The target is 5-formyltetrahydrofolate cyclo-ligase from Sphingobacteriaceae.

Target sequence: MKKQELRKLYLQKRLELPPEAYQQLNEKLLSQFRKLNLNHIKCIHFFLPMREKVEPDTWLMINWIKQNHPLIRLTYPKADFATNRMRHFLDDNALEIANNSFGIPEPVAGTEINPAEIDLLLVPLLAFDQLGYRVGYGKGFYDRFMSECKPGTLFTGLSFFDPVDAIDDINSFDIPLHQCITPKKTWAFTGNL

Starting minibinder sequence: SDEEIIKYVRKQYLKVGMLMDIYGMDLEDLLKQFKKKMTKEEFELLKYFLENIDWKEYLAKYG

Predicted structure:
């Protein structure tokens, strides 16, 4: 299947999840996330969930990290419309979050960090394949962000669903994942390291 | 001028892409909001860009 078909299909599958199933899948995602080896991880990028799109509830993982690994730095994205780039802000005492003009919470004050400081990057997606390629919302801003990270940054997906066999229309600008966490297990794509 | 319209619509095109990719916003909802703040000519050009430009190639060159 091509990316556009997969976007429609997997967005619909996500939107059809009953509240109980959504809760159970997020608990299983957290359980799998807790099994990760975080020994060399000092900084994690988290996307913040868009609840209207039934995204993985990254707040569960964020709160677990704050409680169990308080020395790991957490970062969150902000769209910068003047430069057309993502900016990244630490979760520290200087962080202020407020709604933007579209009603979406984002960092409005805080300590900015460089993508090169990120050791583990949680990448938003709708679907992924057996080679570690993903279908996101399709505009390439996360692929550019991933290209700005240091060698060794671990690109990690979160998905409620198992991978598809292959995405048919991958191009040269698509950056594959190193792993993807699902309720069943963490899928590893060691050839992409 | 036509150049100013194209430049403005290009900025809105990139803004739509960021709102979708970074925040997960729905394209149909975004189009409703952008339609209200744009002229008919500007909005039709925005839709043309959304339908006809390869996002990843464009972002690599101009982002």
């Amino acid at each position: 299947m091509k990316k556009q078909e997969l976007r429609k299909l997997y967005l619909q599958k996500r939107l059809e999840l009953p509240p109980e199933a959504y809760q159970q899948l997020n608990e299983k995602l957290l359980s799998q996330f807790r099994k990760l080896n975080l020994n060399h991880i000092k900084c994690i990028h988290f996307f913040l969930p868009m609840r209207e799109k039934v995204e993985p509830d990254t707040w569960l993982m964020i709160n677990w990290i704050k409680q169990n690994h308080p020395l790991i730095r957490l970062t969150y994205p902000k769209a910068d419309f003047a430069t057309n780039r993502m900016r990244h802000f630490l979760d520290d005492n200087a962080l202020e979050i407020a709604n933007n003009s579209f009603g979406i919470p984002e960092p409005v004050a805080g300590t900015e960090i460089n993508p090169a400081e990120i050791d583990l990057l949680l990448v938003p997606l709708l679907a992924f394949d057996q080679l570690g390629y993903r279908v996101g919302y399709g505009k390439g801003f996360y692929d550019r962000f991933m290209s700005e990270c240091k060698p060794g940054t671990l690109f990690t997906g979160l998905s409620f669903f198992d991978p598809v066999d292959a995405i048919d229309d991958i191009n040269s600008f698509d950056i594959p994942l190193h792993q993807c966490i699902t309720p069943k297990k963490t899928w590893a794509f060691t050839g992409n390291l | 001028s036509d150049e100013e319209i194209i430049k403005y619509v290009r900025k809105q095109y990139l803004k739509v892409g960021m709102l979708m990719d970074i925040y997960g916003m729905d394209l149909e909802d975004l189009l409703k909001q952008f339609k209200k703040k744009m002229t008919k000519e500007e909005f039709e050009l925005l839709k043309y860009f959304l339908e006809n430009i390869d996002w990843k190639e464009y972002l690599a060159k101009y982002g």

All structures and binding effects described here are computed predictions; none are measured.

## Candidate 1: I22V

Q: Is the I22V variant predicted to be a stronger or weaker binder than the starting design, our first template?

A: Neither, it is predicted to be about on par. Ile22, in the binder's first helix, rests against the target's Pro77, Ala79 and Met86. Valine, one carbon smaller, loses Ala79 but keeps the other two, which suggests that this hydrophobic patch tolerates a little less bulk. The template stays.

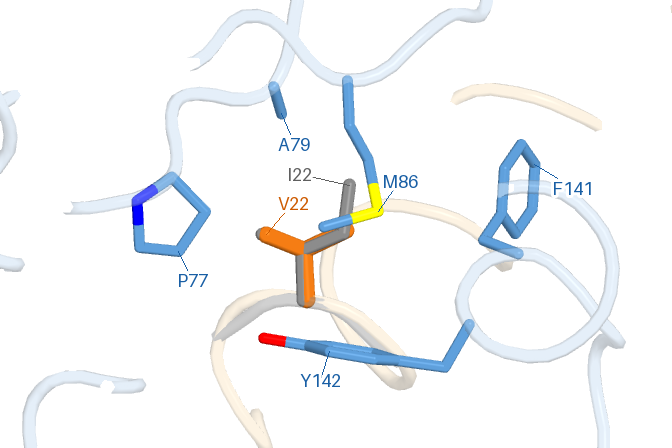
I22V, with the old side chain in gray, the new one in orange, and target residues Pro77, Ala79, Met86, Phe141 and Tyr142 in blue. Throughout, dashed lines are the polar contacts of just the one model drawn; a bond that most other predictions lack is treated as absent in the text.

## Candidate 2: M18V

Q: Is M18V expected to make this binder stickier to the target?

A: No, far less sticky in the prediction. The binder's Met18 reaches from helix 1 to the target's Ala79, Asp80, Phe81, Asn84, Arg85 and Phe141. With valine, the binder cannot be placed reliably on the target. A short, branched side chain probably cannot span the space that flexible methionine fills. Met18 is kept.

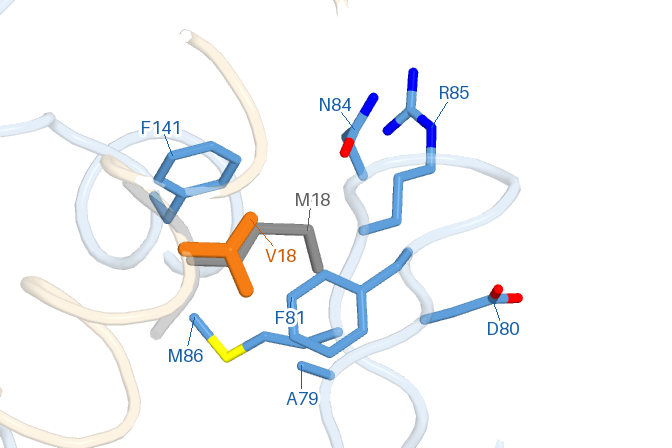
M18V among target residues Ala79, Asp80, Phe81, Asn84, Arg85 and Phe141.

## Candidate 3: W55M

Q: Could you tell me whether W55M improves this binder's predicted affinity for the target?

A: Yes, predicted affinity improves greatly. Trp55, in the binder's fourth helix, lies against the target's Lys139. Methionine keeps that contact and adds the target's Phe141. Its slender chain can presumably bend toward the phenyl ring in a way that the rigid indole cannot. This candidate becomes the template.

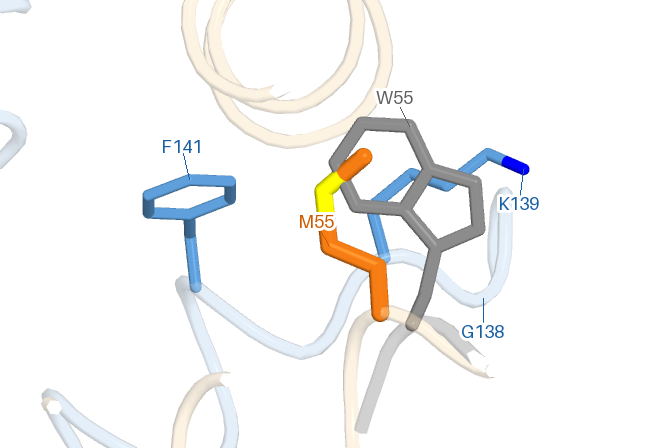
W55M beside target residues Gly138, Lys139 and Phe141.

## Candidate 4: I22M and L59T

Q: Are I22M and L59T together likely to be harmful to binding?

A: Yes, they are predicted to be very harmful. At binder position 22, methionine keeps the target's Pro77, Ala79 and Met86 but loses Phe141, which isoleucine reaches in this template. In helix 4, the binder's Leu59 covers the target's Gly140 and Phe141, whereas threonine only grazes Gly140 and Arg144.

Other binder residues shift too: Met18 trades the target's Asp80 for Arg85, while Tyr23 gives up packing against Glu106 and a hydrogen bond to the Ala79 backbone, gaining Phe81 and a hydrogen bond to Asn100. Uncovering Phe141 may explain the loss, but neither mutation can be blamed alone. Both are dropped.

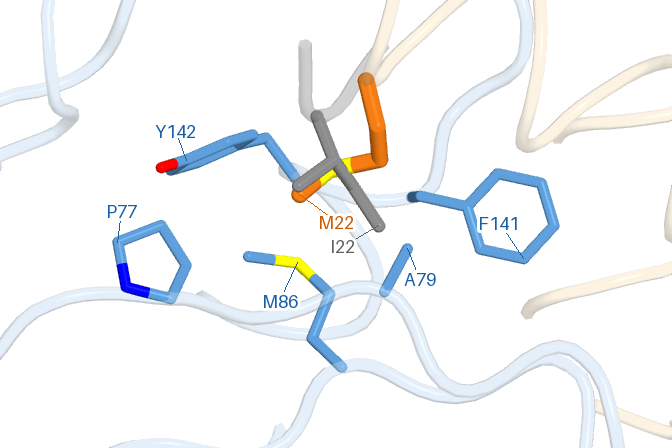
I22M near target residues Pro77, Ala79, Met86 and Phe141.

## Candidate 5: I22P

Q: Is the I22P variant modelled as a stronger or weaker binder than the template?

A: It is modelled as much weaker. The binder's Ile22 touches the target's Pro77, Ala79, Met86 and Phe141, but the proline variant finds no dependable binding position. Since the similarly sized valine is tolerated, the likely trouble is the backbone: proline lacks an amide hydrogen and tends to kink a helix. The template is unchanged.

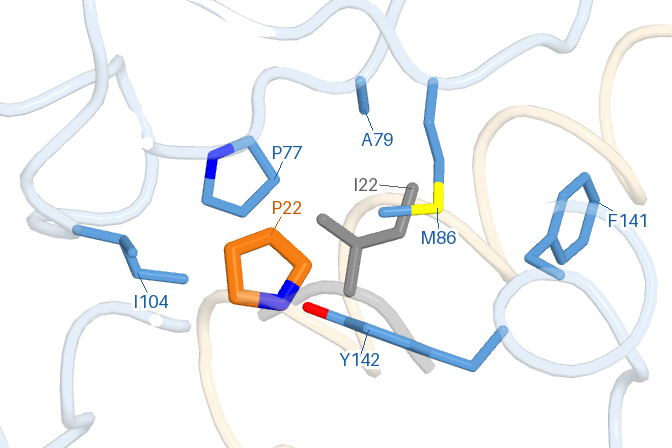
I22P laid onto the template's pose, with target residues Pro77, Ala79, Met86 and Phe141.

## Candidate 6: Q33L

Q: Does Q33L make this binder stickier to the target in the prediction?

A: No, it is predicted to be about equally sticky. Gln33, in the binder's second helix, leans on the target's Phe102, and leucine does the same. The ring appears to accept either a polar or a hydrophobic neighbour of this size. The mutation is not carried forward.

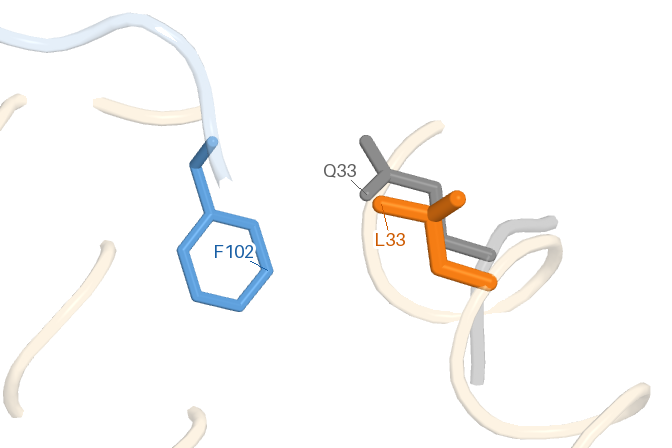
Q33L next to the target's Phe102.

## Candidate 7: L19P

Q: Would you tell me whether L19P improves the computed affinity for the target?

A: No, computed affinity drops sharply. The binder's Leu19 sits against two aromatic target residues, Phe81 and Phe102. With proline, no trustworthy complex emerges. The mutation probably both removes that hydrophobic packing and distorts helix 1, right beside the binder's Met18. Leu19 stays.

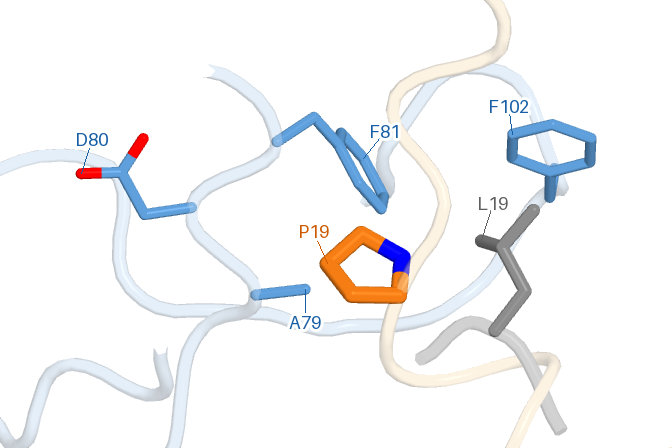
L19P superimposed on the template's pose, with target residues Ala79, Asp80, Phe81 and Phe102.

## Candidate 8: Y23L and M25L

Q: Is the combination of Y23L and M25L likely to harm binding?

A: Yes, the expected harm is large. Tyr23, at the end of the binder's first helix, touches the target's Ala79, Ile104 and Glu106, and hydrogen-bonds to Glu106 and the Ala79 backbone. Leucine cannot make those bonds and meets only the target's Phe102 and Ile104. In the following binder loop, Met25 contacts the target's Met50, Phe102 and Ile104; leucine there loses Met50.

New contacts from the binder's Met18 to the target's Arg85, and from its Lys56 to the target's Asp174, do not compensate. Losing tyrosine's ring and hydroxyl is a plausible cause, though the mutations are not tested separately. Neither is kept.

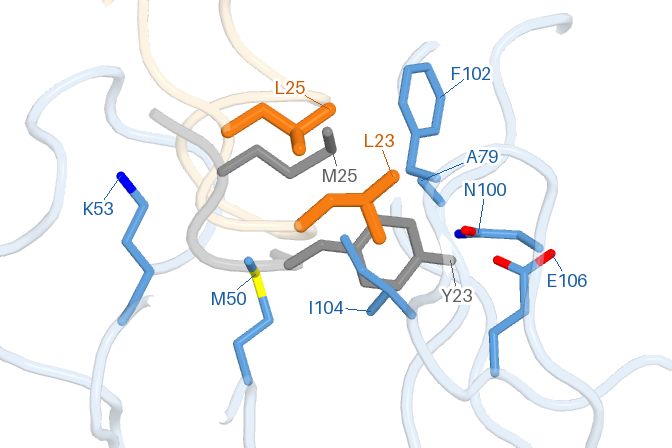
Y23L and M25L with target residues Met50, Ala79, Phe102, Ile104 and Glu106.

## Candidate 9: L59N

Q: Is the L59N variant expected to bind more strongly or more weakly than the template?

A: More weakly, by the prediction. The binder's Leu59 lies over the target's Gly140 and Phe141. Asparagine keeps Phe141 and forms a hydrogen bond to the backbone of the target's Lys139, but loses Gly140. The new bond probably does not repay the cost of taking an amide out of water and giving up hydrophobic cover. The template keeps leucine.

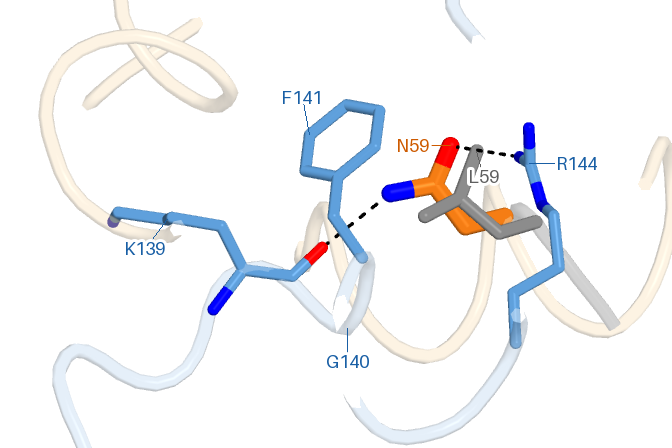
L59N beside target residues Lys139, Gly140, Phe141 and Arg144.

## Candidate 10: K11H and I22L

Q: Are K11H and I22L predicted to make this binder stickier?

A: Yes, it is predicted to be stickier. Lys11, in the binder's first helix, only brushes the target's Phe81 and Asn84. Histidine hydrogen-bonds to the Phe81 backbone and engages Asn84 through both its side chain and its own backbone. At binder position 22, leucine keeps the target's Ala79 and Met86 and exchanges Pro77 and Phe141 for Tyr142.

The binder's Met18 and Tyr23 rearrange just as in candidate 4, so those shifts alone cannot explain the gain. The new hydrogen bonds, the altered packing or both may be responsible. Both mutations join W55M in the template.

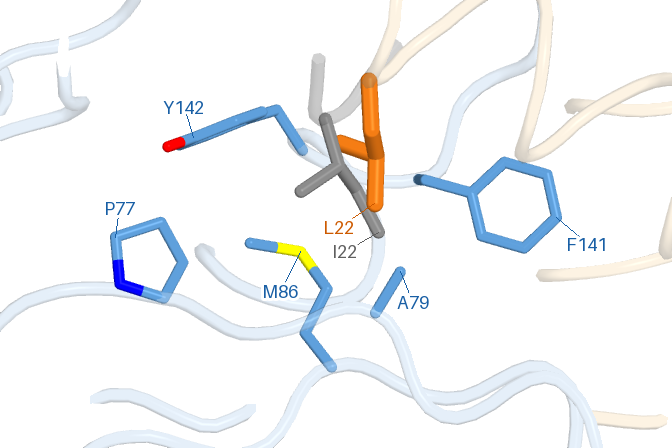
I22L among target residues Pro77, Ala79, Met86, Phe141 and Tyr142.

## Candidate 11: L45M

Q: I'd be obliged if you could tell me whether L45M improves the modelled affinity.

A: No, modelled affinity is about steady. Position 45 lies in the binder's third helix, where neither leucine nor methionine makes lasting contact with the target. A conservative swap there presumably has little effect on the interface. The template stays as it is.

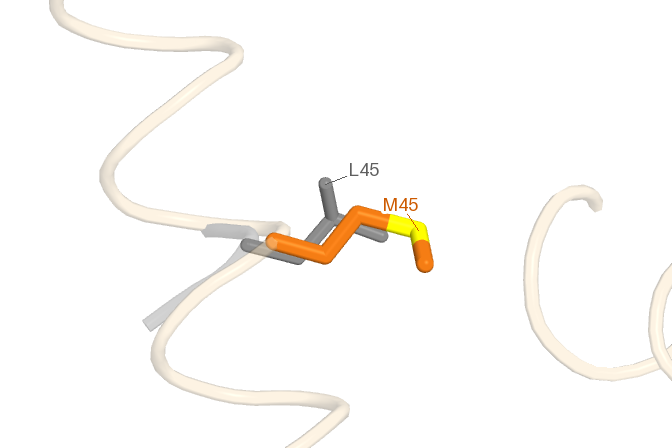
L45M, with no target residue near enough to be drawn.

## Candidate 12: G17Q

Q: Is G17Q likely to be harmful to binding?

A: Yes, it is predicted to do great harm. Gly17, in the binder's first helix, hardly reaches the target's Lys139 and Phe141. Glutamine presses against both, but the binder's Met55 loses its contact with Phe141. The added side chain seems to crowd out the packing gained in candidate 3, so an apparent gap is not always worth filling. Gly17 is retained.

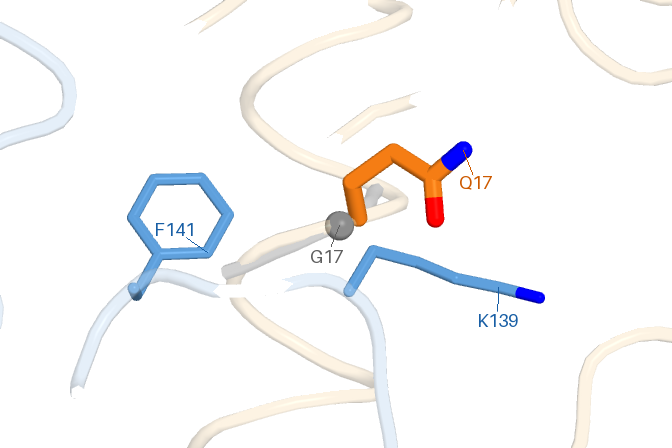
G17Q next to target residues Lys139 and Phe141.

## Candidate 13: L22I and M55Q

Q: Is the variant with L22I and M55Q computed to be a stronger or weaker binder than the template?

A: It is computed to be weaker. Restoring isoleucine at binder position 22 trades the target's Tyr142 for Pro77. Glutamine at binder position 55 keeps the target's Lys139 but loses Phe141.

Elsewhere, the binder's His11 loses its hydrogen bonds to the target's Asn84, and its Tyr23 leaves the target's Phe81. Binder residues Lys15, Met18 and Met20 gain the target's Phe102, Asp80 and Tyr137, respectively. The result fits the idea that position 55 should reach Phe141, although the paired mutations leave the cause open. Neither is adopted.

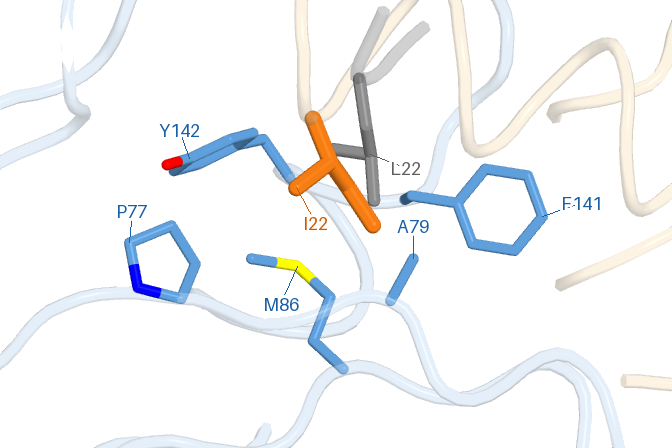
L22I with target residues Pro77, Ala79, Met86 and Tyr142.

## Candidate 14: M18R

Q: Does M18R make the modelled binder stickier to the target?

A: No, it is modelled as far less sticky. The binder's Met18 now nestles among the target's Ala79, Phe81, Asn84, Arg85 and Phe141. The arginine variant has no convincing docked arrangement. A bulky positive side chain is probably ill suited to this largely hydrophobic pocket bordered by Arg85. The template stands.

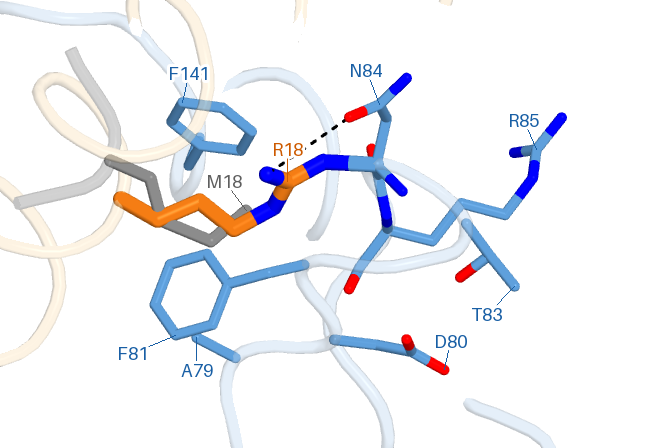
M18R among target residues Ala79, Phe81, Asn84, Arg85 and Phe141.

## Candidate 15: M18Y

Q: Could you say whether M18Y improves the predicted affinity for the target?

A: No, predicted affinity falls steeply. Tyrosine at binder position 18 keeps all of methionine's partners, adds the target's Met86, and hydrogen-bonds to the backbones of Arg85 and Met86. The only loss is between the binder's Tyr23 and the target's Ala79, so the contacts do not readily explain the drop. The rigid ring may simply fit with strain. Methionine remains.

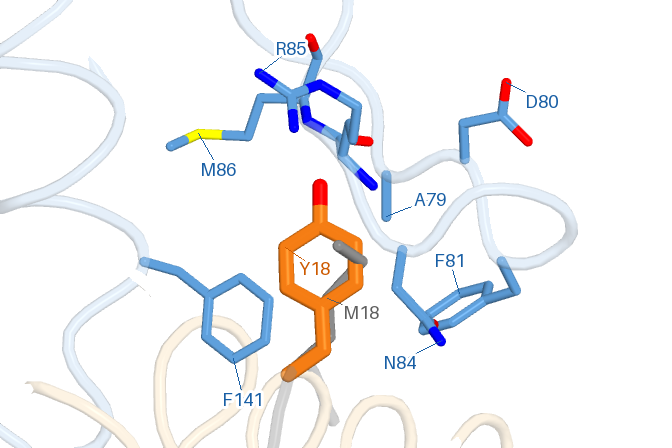
M18Y near target residues Ala79, Phe81, Arg85, Met86 and Phe141.

## Candidate 16: M25D

Q: Is M25D likely to harm binding?

A: Yes, it is expected to be very harmful. In this template, the binder's loop residue Met25 rests on the target's Phe102, while aspartate scarcely touches it. A short, charged side chain that prefers water is probably a poor partner for a phenyl ring. The mutation is discarded.

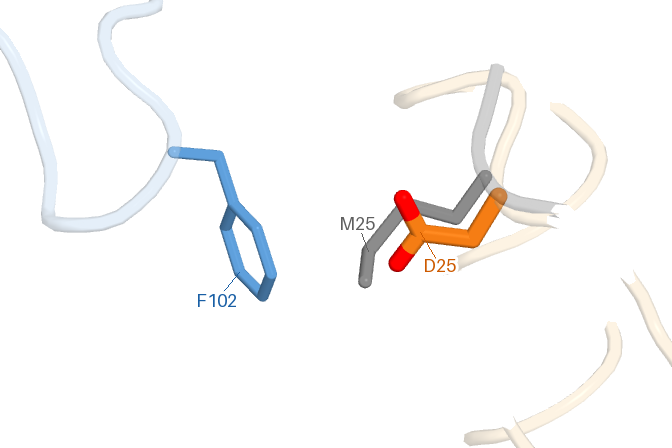
M25D beside the target's Phe102.

## Candidate 17: D21G

Q: Is the D21G variant predicted to be a stronger or weaker binder than the template?

A: It is predicted to be stronger. Asp21, in the binder's first helix, hydrogen-bonds to the target's backbone from Gly138 through Phe141 and lies against Lys139 and Phe141. Glycine merely skims the target's Tyr137, Gly138 and Lys139. The binder's Lys15 gains a backbone hydrogen bond to the target's Asn84, while its Tyr23 loses a hydrogen bond to the target's Glu106 and its Lys56 stops packing against the target's Asp174.

These contacts do not account for the gain. One possibility is that burying a charged aspartate costs more than its hydrogen bonds return. D21G enters the template.

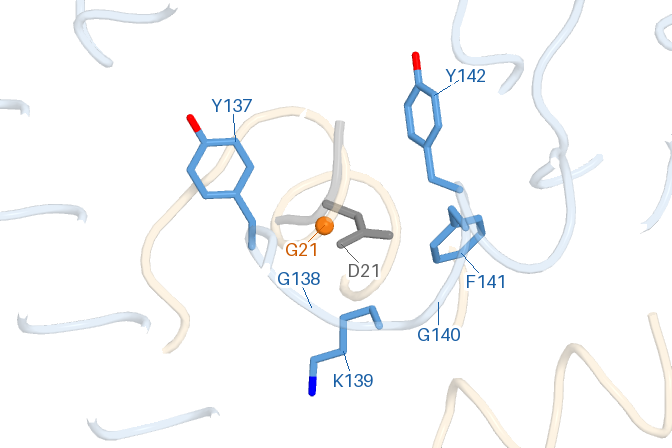
D21G alongside target residues Tyr137 through Tyr142.

## The resulting design

The best design is candidate 17, which carries K11H, D21G, I22L and W55M. It is predicted to bind far better than the starting design, and its interface is modelled with confidence.

Final sequence: SDEEIIKYVRHQYLKVGMLMGLYGMDLEDLLKQFKKKMTKEEFELLKYFLENIDMKEYLAKYG

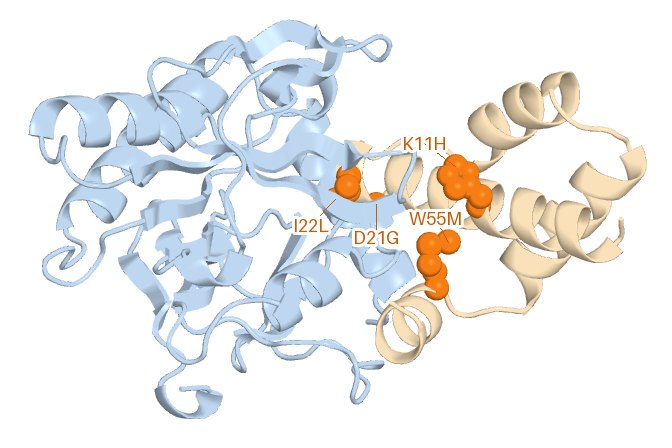
The whole final complex, with the target in pale blue, the binder in pale orange, and side chains that differ from the start as orange spheres.

## What this target wants

The predictions favor a hydrophobic face on the binder's first helix. Met18 is central, reaching between the target's Phe81 and Phe141, and valine, arginine and tyrosine all fare far worse there. Binder residues Leu19, Tyr23 and Met25 gather around the target's Phe102. Binder position 22 suits an aliphatic side chain against the target's Met86: isoleucine and valine are comparable, and leucine is favored in combination with His11, which hydrogen-bonds to the target's Phe81, Ala82 and Asn84.

On the binder's fourth helix, the predictions favor flexible Met55 and hydrophobic Leu59 against the target's Phe141. The binder's Lys56 forms salt bridges with the target's Asp143 and Asp174, though no candidate tests their value. Facing the target's loop around Lys139, glycine is preferred over glutamine at binder position 17 and over aspartate at 21. The swaps tried at binder positions 33 and 45 make little difference.

The predictions argue against proline within the binder's first helix, charge at 18 or 25, polar replacements at 59 and probably 55, and changing Tyr23 and Met25 together to leucine. Overall, they favor well-fitted hydrophobic packing around the target's Phe81, Phe102 and Phe141 over extra hydrogen bonds gained at its expense.